# Mutating a minibinder against a stress-response A/B barrel protein

The target is a bacterial stress-response A/B barrel domain-containing protein.

Target sequence: MLKHIVMWKLKEFAEGKTKAENALIMKESLERLVGIVPEIISLQVGINEKESDMAYDAVLISTFADAEALARYKVHPEHVKVSDYCKKIRESRTFVDFTE

Starting minibinder: MSSEELLELIRQQRKTLKALRAIIPVGSYNMPREELERLARALERRIAALARAASAGDDDDDG

Structure prediction before any mutation:
Amino acid sequence: MLKHIVMWKLKEFAEGKTKAENALIMKESLERLVGIVPEIISLQVGINEKESDMAYDAVLISTFADAEALARYKVHPEHVKVSDYCKKIRESRTFVDFTE
Amino acid sequence: MSSEELLELIRQQRKTLKALRAIIPVGSYNMPREELERLARALERRIAALARAASAGDDDDDG
């Protein structure tokens, strides 16, 4: 199984909304993909509720069958819409893909 | 994969492992701490395997 893990630092204000509002929208938008993109085995987004203790505001943990399934997810039109939104609200992003 | 590509992959994965370890003590992401810890250990093992592969030509033990 391939793990796809992403962490974001979000802008304090973007798209007419605060960081907290955008974090919740991002979480809901990504988690909704589970019923839409068949390649997703599991996907969960966690939001940091403590402001003082960390560099990252959100974490995605997701599971795919393999690298080809992940590639199909990345180009799926509904994922592309969410990804385009994430690009507008994020300050920085780090990720890893690995098989376990 | 070239040696430069492998070293860059290792560097990127170490950066993400550091980020993942930084979020675990916060405990506020509404995610299972044990799963985050398990993932950090799994990623650490992956990085160690990649690092061994990168140094395979130097891995003859002289002592």
């Amino acid at each position: 199984m391939l793990k796809h893990i992403v962490m974001w630092k979000l802008k304090e204000f973007a798209e007419g909304k605060t960081k907290a509002e955008n974090a919740l929208i991002m979480k809901e938008s990504l988690e909704r993909l589970v019923g839409i993109v068949p390649e997703i085995i599991s996907l969960q987004v966690g939001i940091n509720e403590k402001e003082s203790d960390m560099a990252y505001d959100a974490v995605l943990i997701s599971t795919f069958a393999d690298a080809e399934a992940l590639a199909r997810y990345k180009v799926h039109p509904e994922h592309v819409k969410v990804s385009d939104y994430c690009k507008k609200i994020r300050e920085s992003r780090t990720f890893v893909d690995f098989t376990e | 994969m070239s040696s430069e590509e492998l070293l860059e992959l290792i560097r990127q994965q170490r950066k993400t492992l550091k980020a993942l370890r930084a979020i675990i003590p916060v405990g506020s992401y509404n995610m299972p701490r044990e799963e985050l810890e398990r993932l950090a250990r799994a990623l650490e093992r992956r990085i160690a395997a990649l690092a061994r592969a990168a140094s395979a030509g130097d891995d003859d033990d002289d002592g």

Binding has not been measured: every structure and outcome here is a computer prediction.

## 1. What happens when binder arginine 46 becomes histidine?

The design scores about level with the starting sequence, which remains the reference, the best design so far. In the second helix, Arg46 only grazes target Phe98, whereas His46 rests against it. Binder Met31 also reaches target Val59, but the added packing brings no clear benefit.

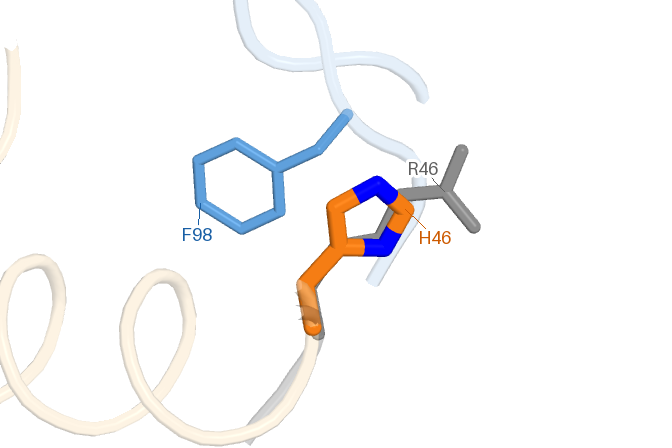
Arginine 46 to histidine beside target Phe98, with the old side chain gray, the new one orange and the target blue. Each close-up shows one of several predicted models, with close polar atoms joined by dashes; the text follows the consensus of the predictions, so the two can differ.

## 2. How does arginine 46 to glutamate fare?

It also ties with the reference and is set aside. Glu46 packs against target Phe98, and binder Met31 again meets target Val59. Since reversing the charge makes little difference, charge at this position seems unimportant in this design.

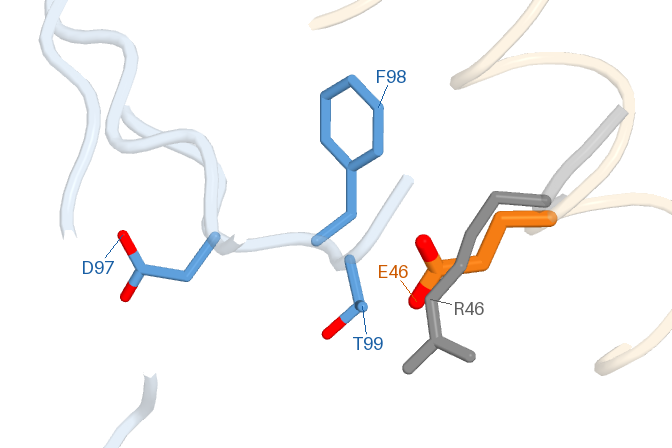
Arginine 46 to glutamate, with target Asp97, Phe98 and Thr99.

## 3. What does arginine 38 to lysine do?

It scores far below the reference and is dropped. Binder Arg38, in the second helix, forms a salt bridge with target Glu100 while lying near the similarly charged target Lys3. With lysine, the binder cannot be placed reliably, so there are no new contacts to compare. The positive charge survives the mutation, which suggests that arginine's reach or its broad hydrogen-bonding tip matters.

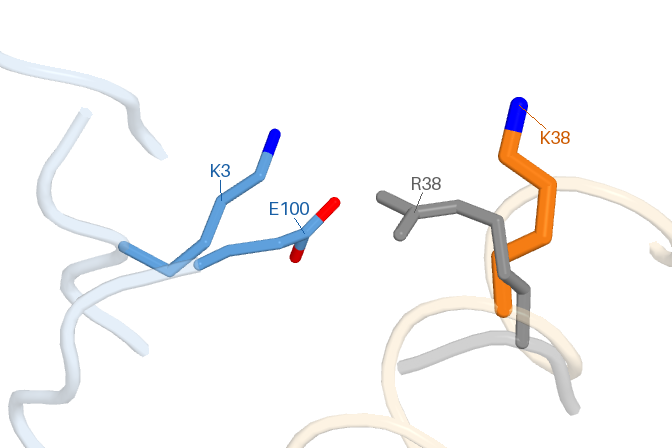
Arginine 38 to lysine, with target Lys3 and Glu100.

## 4. What comes of methionine 31 to isoleucine?

This mutation scores above the reference and is carried forward. From the loop between the helices, Met31 touches target Gln44, Gly46 and Ile61. Ile31 keeps the latter two contacts, and binder Tyr29 gains packing against target Tyr56. A stiffer, branched side chain may fit well over the target's glycine and steady the loop.

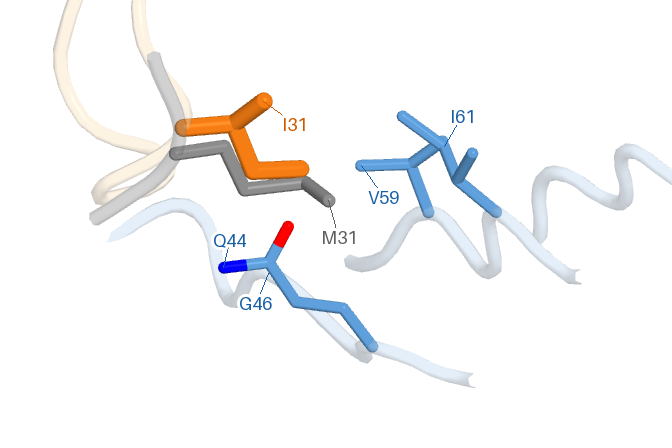
Methionine 31 to isoleucine, with target Gln44, Gly46, Val59 and Ile61.

## 5. What is the effect of glutamine 13 to aspartate?

It is expected to hurt, so the Ile31 reference stands. Gln13, in the first helix, lies against target Val96, which the shorter aspartate hardly reaches. The backbone of binder Asn30 gains a hydrogen bond to target Gln44, but the design still loses ground, possibly through the weakened Val96 contact.

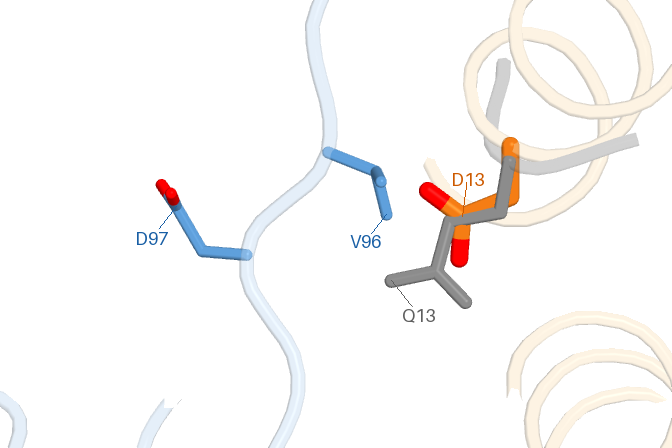
Glutamine 13 to aspartate, with target Val96 and Asp97.

## 6. What if proline 32 becomes serine?

The variant scores below the reference and is discarded. Neither residue at this loop position holds a steady contact with the target, but other contacts shift. Binder Ser28 loses its hydrogen bond to target Asn48 and its packing against Lys50. Binder Val26 trades a backbone hydrogen bond to target Lys50 for packing against Asn48 and Lys50, and binder Ala22 meets target Ala55. Proline's rigid ring may hold the loop in a shape that supports those hydrogen bonds.

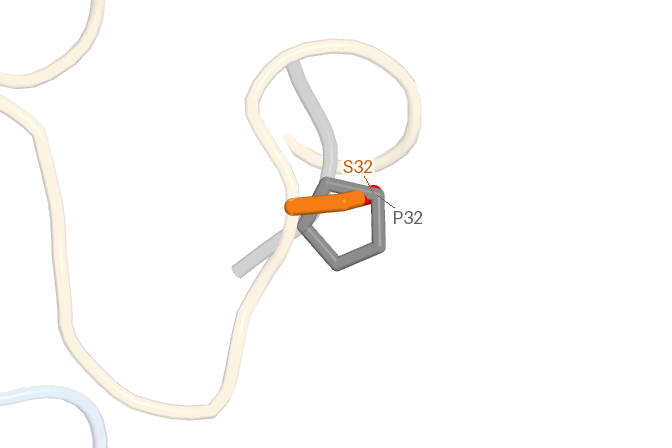
Proline 32 to serine, with no target residue near enough to draw.

## 7. How does serine 28 to glycine compare?

It scores about the same as the reference, which keeps its serine. In the loop, Ser28 hydrogen-bonds to target Asn48 and leans on Lys50. Gly28 instead makes a backbone-to-backbone hydrogen bond with target Glu49, while binder Val26 picks up packing against Lys50. The new contacts may offset the lost ones.

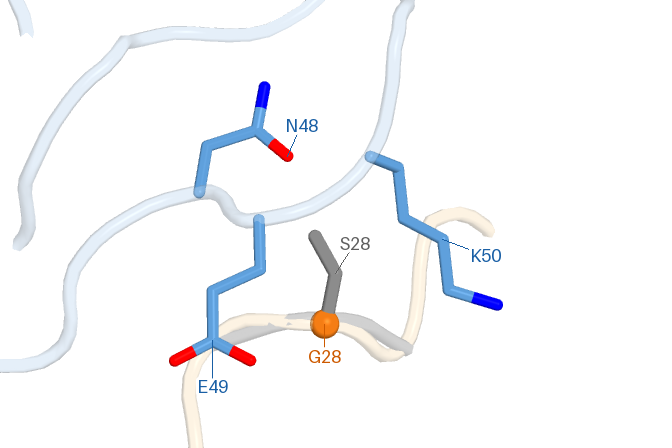
Serine 28 to glycine, with target Asn48, Glu49 and Lys50.

## 8. What does arginine 46 to histidine do alongside Ile31?

Here it is expected to help, and the variant becomes the reference. As in round 1, histidine turns a glancing contact with target Phe98 into packing, plausibly ring against ring. This time binder Glu35 also gains a hydrogen bond to target Gln44. Only Ile31 distinguishes the two rounds, so the benefit appears to depend on it.

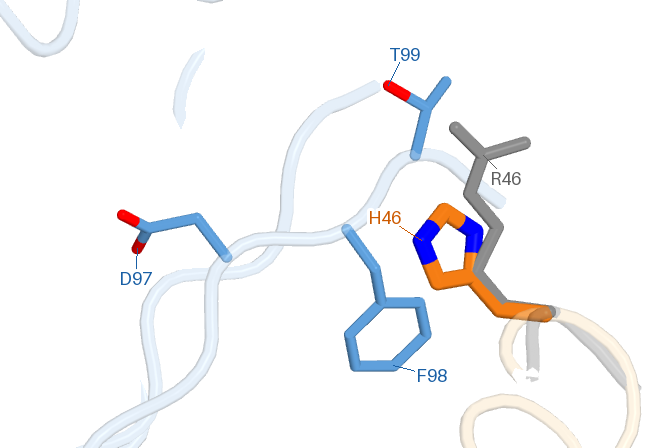
Arginine 46 to histidine, with target Asp97, Phe98 and Thr99.

## 9. How does glutamine 12 to valine turn out?

It falls below the reference and is not kept. From the first helix, Gln12 lies against target Phe95 and hydrogen-bonds to its backbone, while Val12 merely brushes that residue. Valine's side chain is short and cannot form hydrogen bonds, which probably makes it a poor partner for the exposed backbone of this strand.

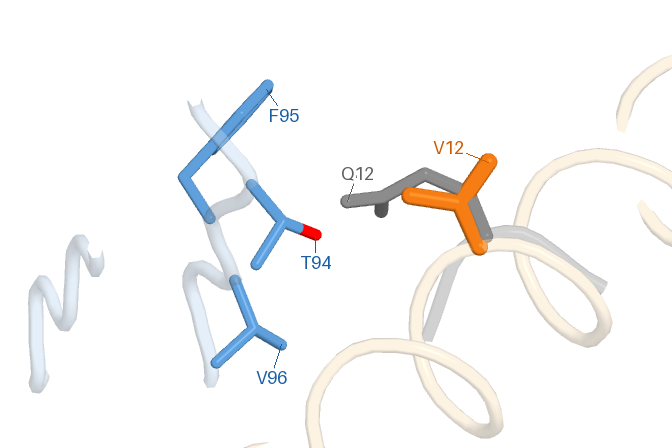
Glutamine 12 to valine, with target Thr94, Phe95 and Val96.

## 10. What follows from leucine 39 to phenylalanine?

This mutation is expected to hurt badly, and leucine stays. Both side chains reach from the second helix to target Lys3, Ile5 and Ile61, so those contacts do not explain the drop. Binder Glu35 does lose its hydrogen bond to target Gln44, perhaps because the bulkier ring nudges the helix.

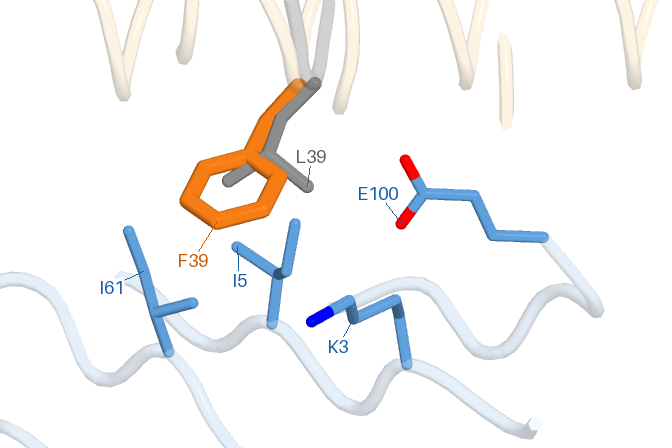
Leucine 39 to phenylalanine, with target Lys3, Ile5, Ile61 and Glu100.

## 11. What does glutamine 13 to aspartate do alongside Ile31 and His46?

It now scores above the reference and joins the retained mutations. Unlike in round 5, Asp13 preserves the packing that glutamine makes against target Val96. His46 is the only sequence difference between those rounds, and it may seat the binder so that a shorter side chain reaches. The contacts do not show why aspartate then surpasses glutamine.

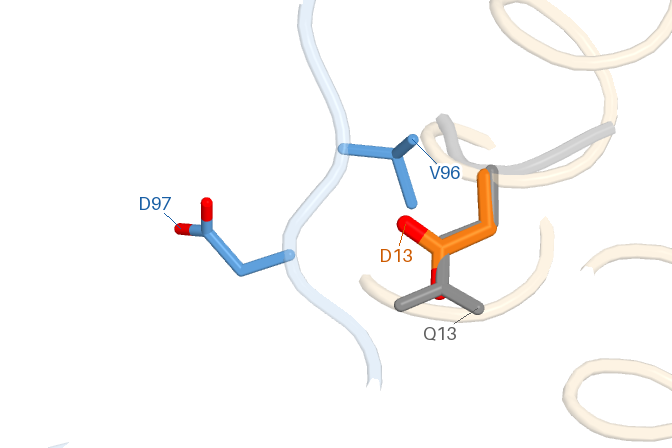
Glutamine 13 to aspartate, with target Val96 and Asp97.

## 12. What happens when isoleucine 23 becomes valine?

The design lands far below the reference, so isoleucine remains. In the first helix, Ile23 nestles against target Met7, Tyr56 and Val59, but valine, one carbon smaller, reaches only Met7. New packing appears between binder Thr16, Val26 and Ile31 and target Thr94, Lys50 and Gln44, respectively. That apparently cannot make up for an underfilled hydrophobic patch.

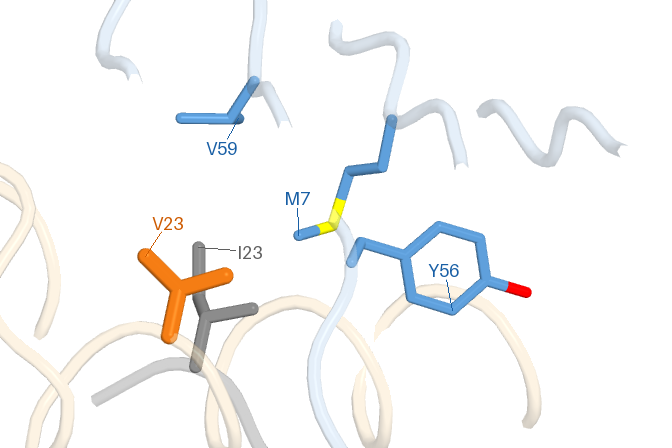
Isoleucine 23 to valine, with target Met7, Tyr56 and Val59.

## 13. How does serine 28 to glycine fare with Asp13 and His46 added?

It is again roughly neutral and is not adopted. The exchange from round 7 recurs: serine's contacts with target Asn48 and Lys50 give way to a backbone hydrogen bond with Glu49, and binder Val26 settles against Lys50. The loop seems to have two comparable ways of meeting the target.

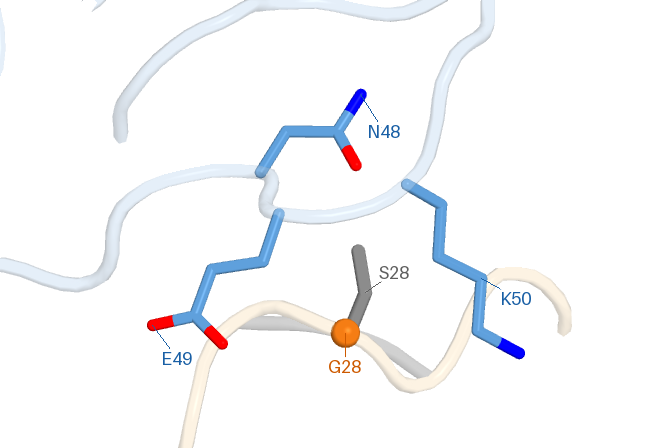
Serine 28 to glycine, with target Asn48, Glu49 and Lys50.

## 14. What is the effect of aspartate 61 to glutamate?

The prediction hardly changes, and the reference stays. Neither residue, in the binder's acidic tail, has a lasting contact with the target. Lengthening the side chain while keeping its charge presumably leaves the interface undisturbed.

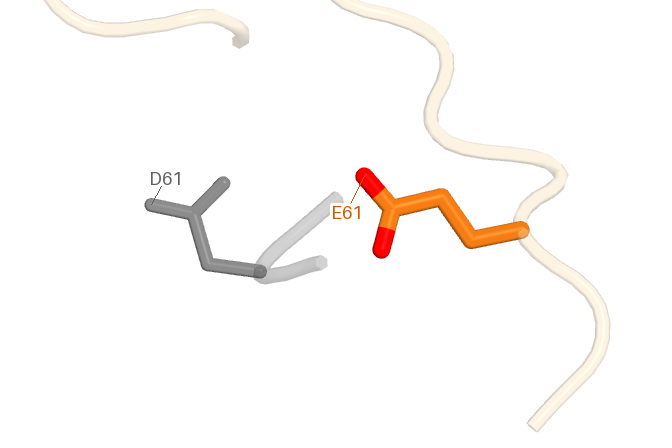
Aspartate 61 to glutamate, with the old binder laid onto the new pose and no target residue near enough to draw.

## 15. What if threonine 16 becomes valine?

It scores far below the reference and is rejected. Thr16, in the first helix, hydrogen-bonds to target Thr94 and the backbone of Phe95 while packing against Phe95 and Val96. The valine variant has no dependable predicted position on the target. Valine has nearly threonine's shape but lacks its hydroxyl, so the missing hydrogen bonds are the likely cause.

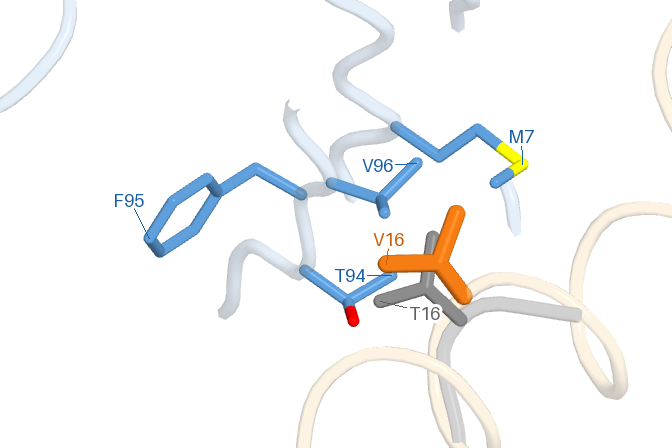
Threonine 16 to valine, with the variant laid onto the earlier design's pose beside target Met7, Thr94, Phe95 and Val96.

## 16. What does arginine 38 to glutamate do?

It is expected to hurt, and arginine is retained. The salt bridge to target Glu100 disappears, and Glu38 finds no steady partner, not even the positive target Lys3. Repulsion from Glu100 may contribute, but lysine also fares poorly in round 3, so the loss of arginine's particular geometry better fits both results.

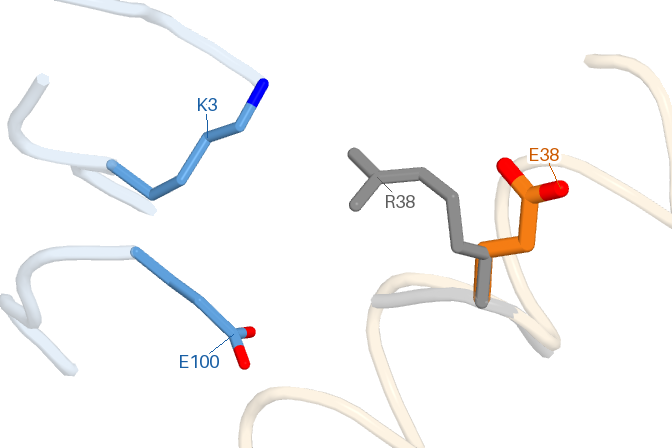
Arginine 38 to glutamate, with target Lys3 and Glu100.

## Which design comes out best?

The design from round 11 scores far above the start and has a confidently predicted interface. It carries methionine 31 to isoleucine, arginine 46 to histidine and glutamine 13 to aspartate.

Final minibinder: MSSEELLELIRQDRKTLKALRAIIPVGSYNIPREELERLARALERHIAALARAASAGDDDDDG

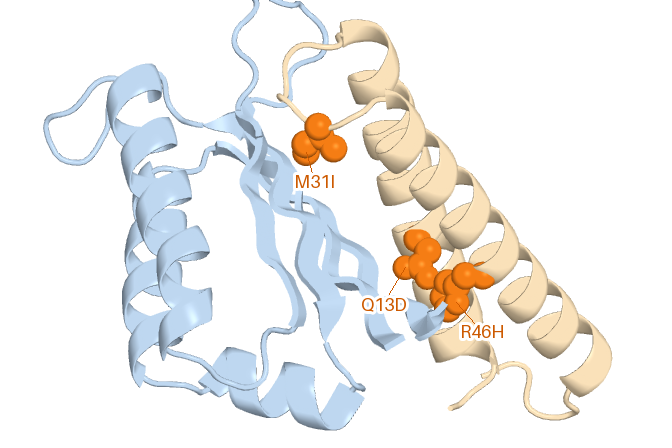
The whole final complex, with the target pale blue, the binder pale orange and the side chains that differ from the start as orange spheres.

## What does this target want from a binder?

In the first helix, the predictions favor the hydrogen-bonding side chains of Gln12 and especially Thr16, facing target Thr94 and Phe95. They also favor a hydrophobic residue as large as Ile23 against target Met7, Tyr56 and Val59. Valine is best avoided at all three positions.

In the binder's loop, they favor branched Ile31 and rigid Pro32, and accept serine or glycine at position 28. Binder Tyr29 makes broad contact, though no round tests it.

In the second helix, they favor Arg38 opposite target Glu100 over lysine or glutamate, and Leu39 over the bulkier phenylalanine.

Some preferences depend on context. Binder His46, against target Phe98, is expected to help once Ile31 is present, and binder Asp13, against target Val96, once His46 has joined it.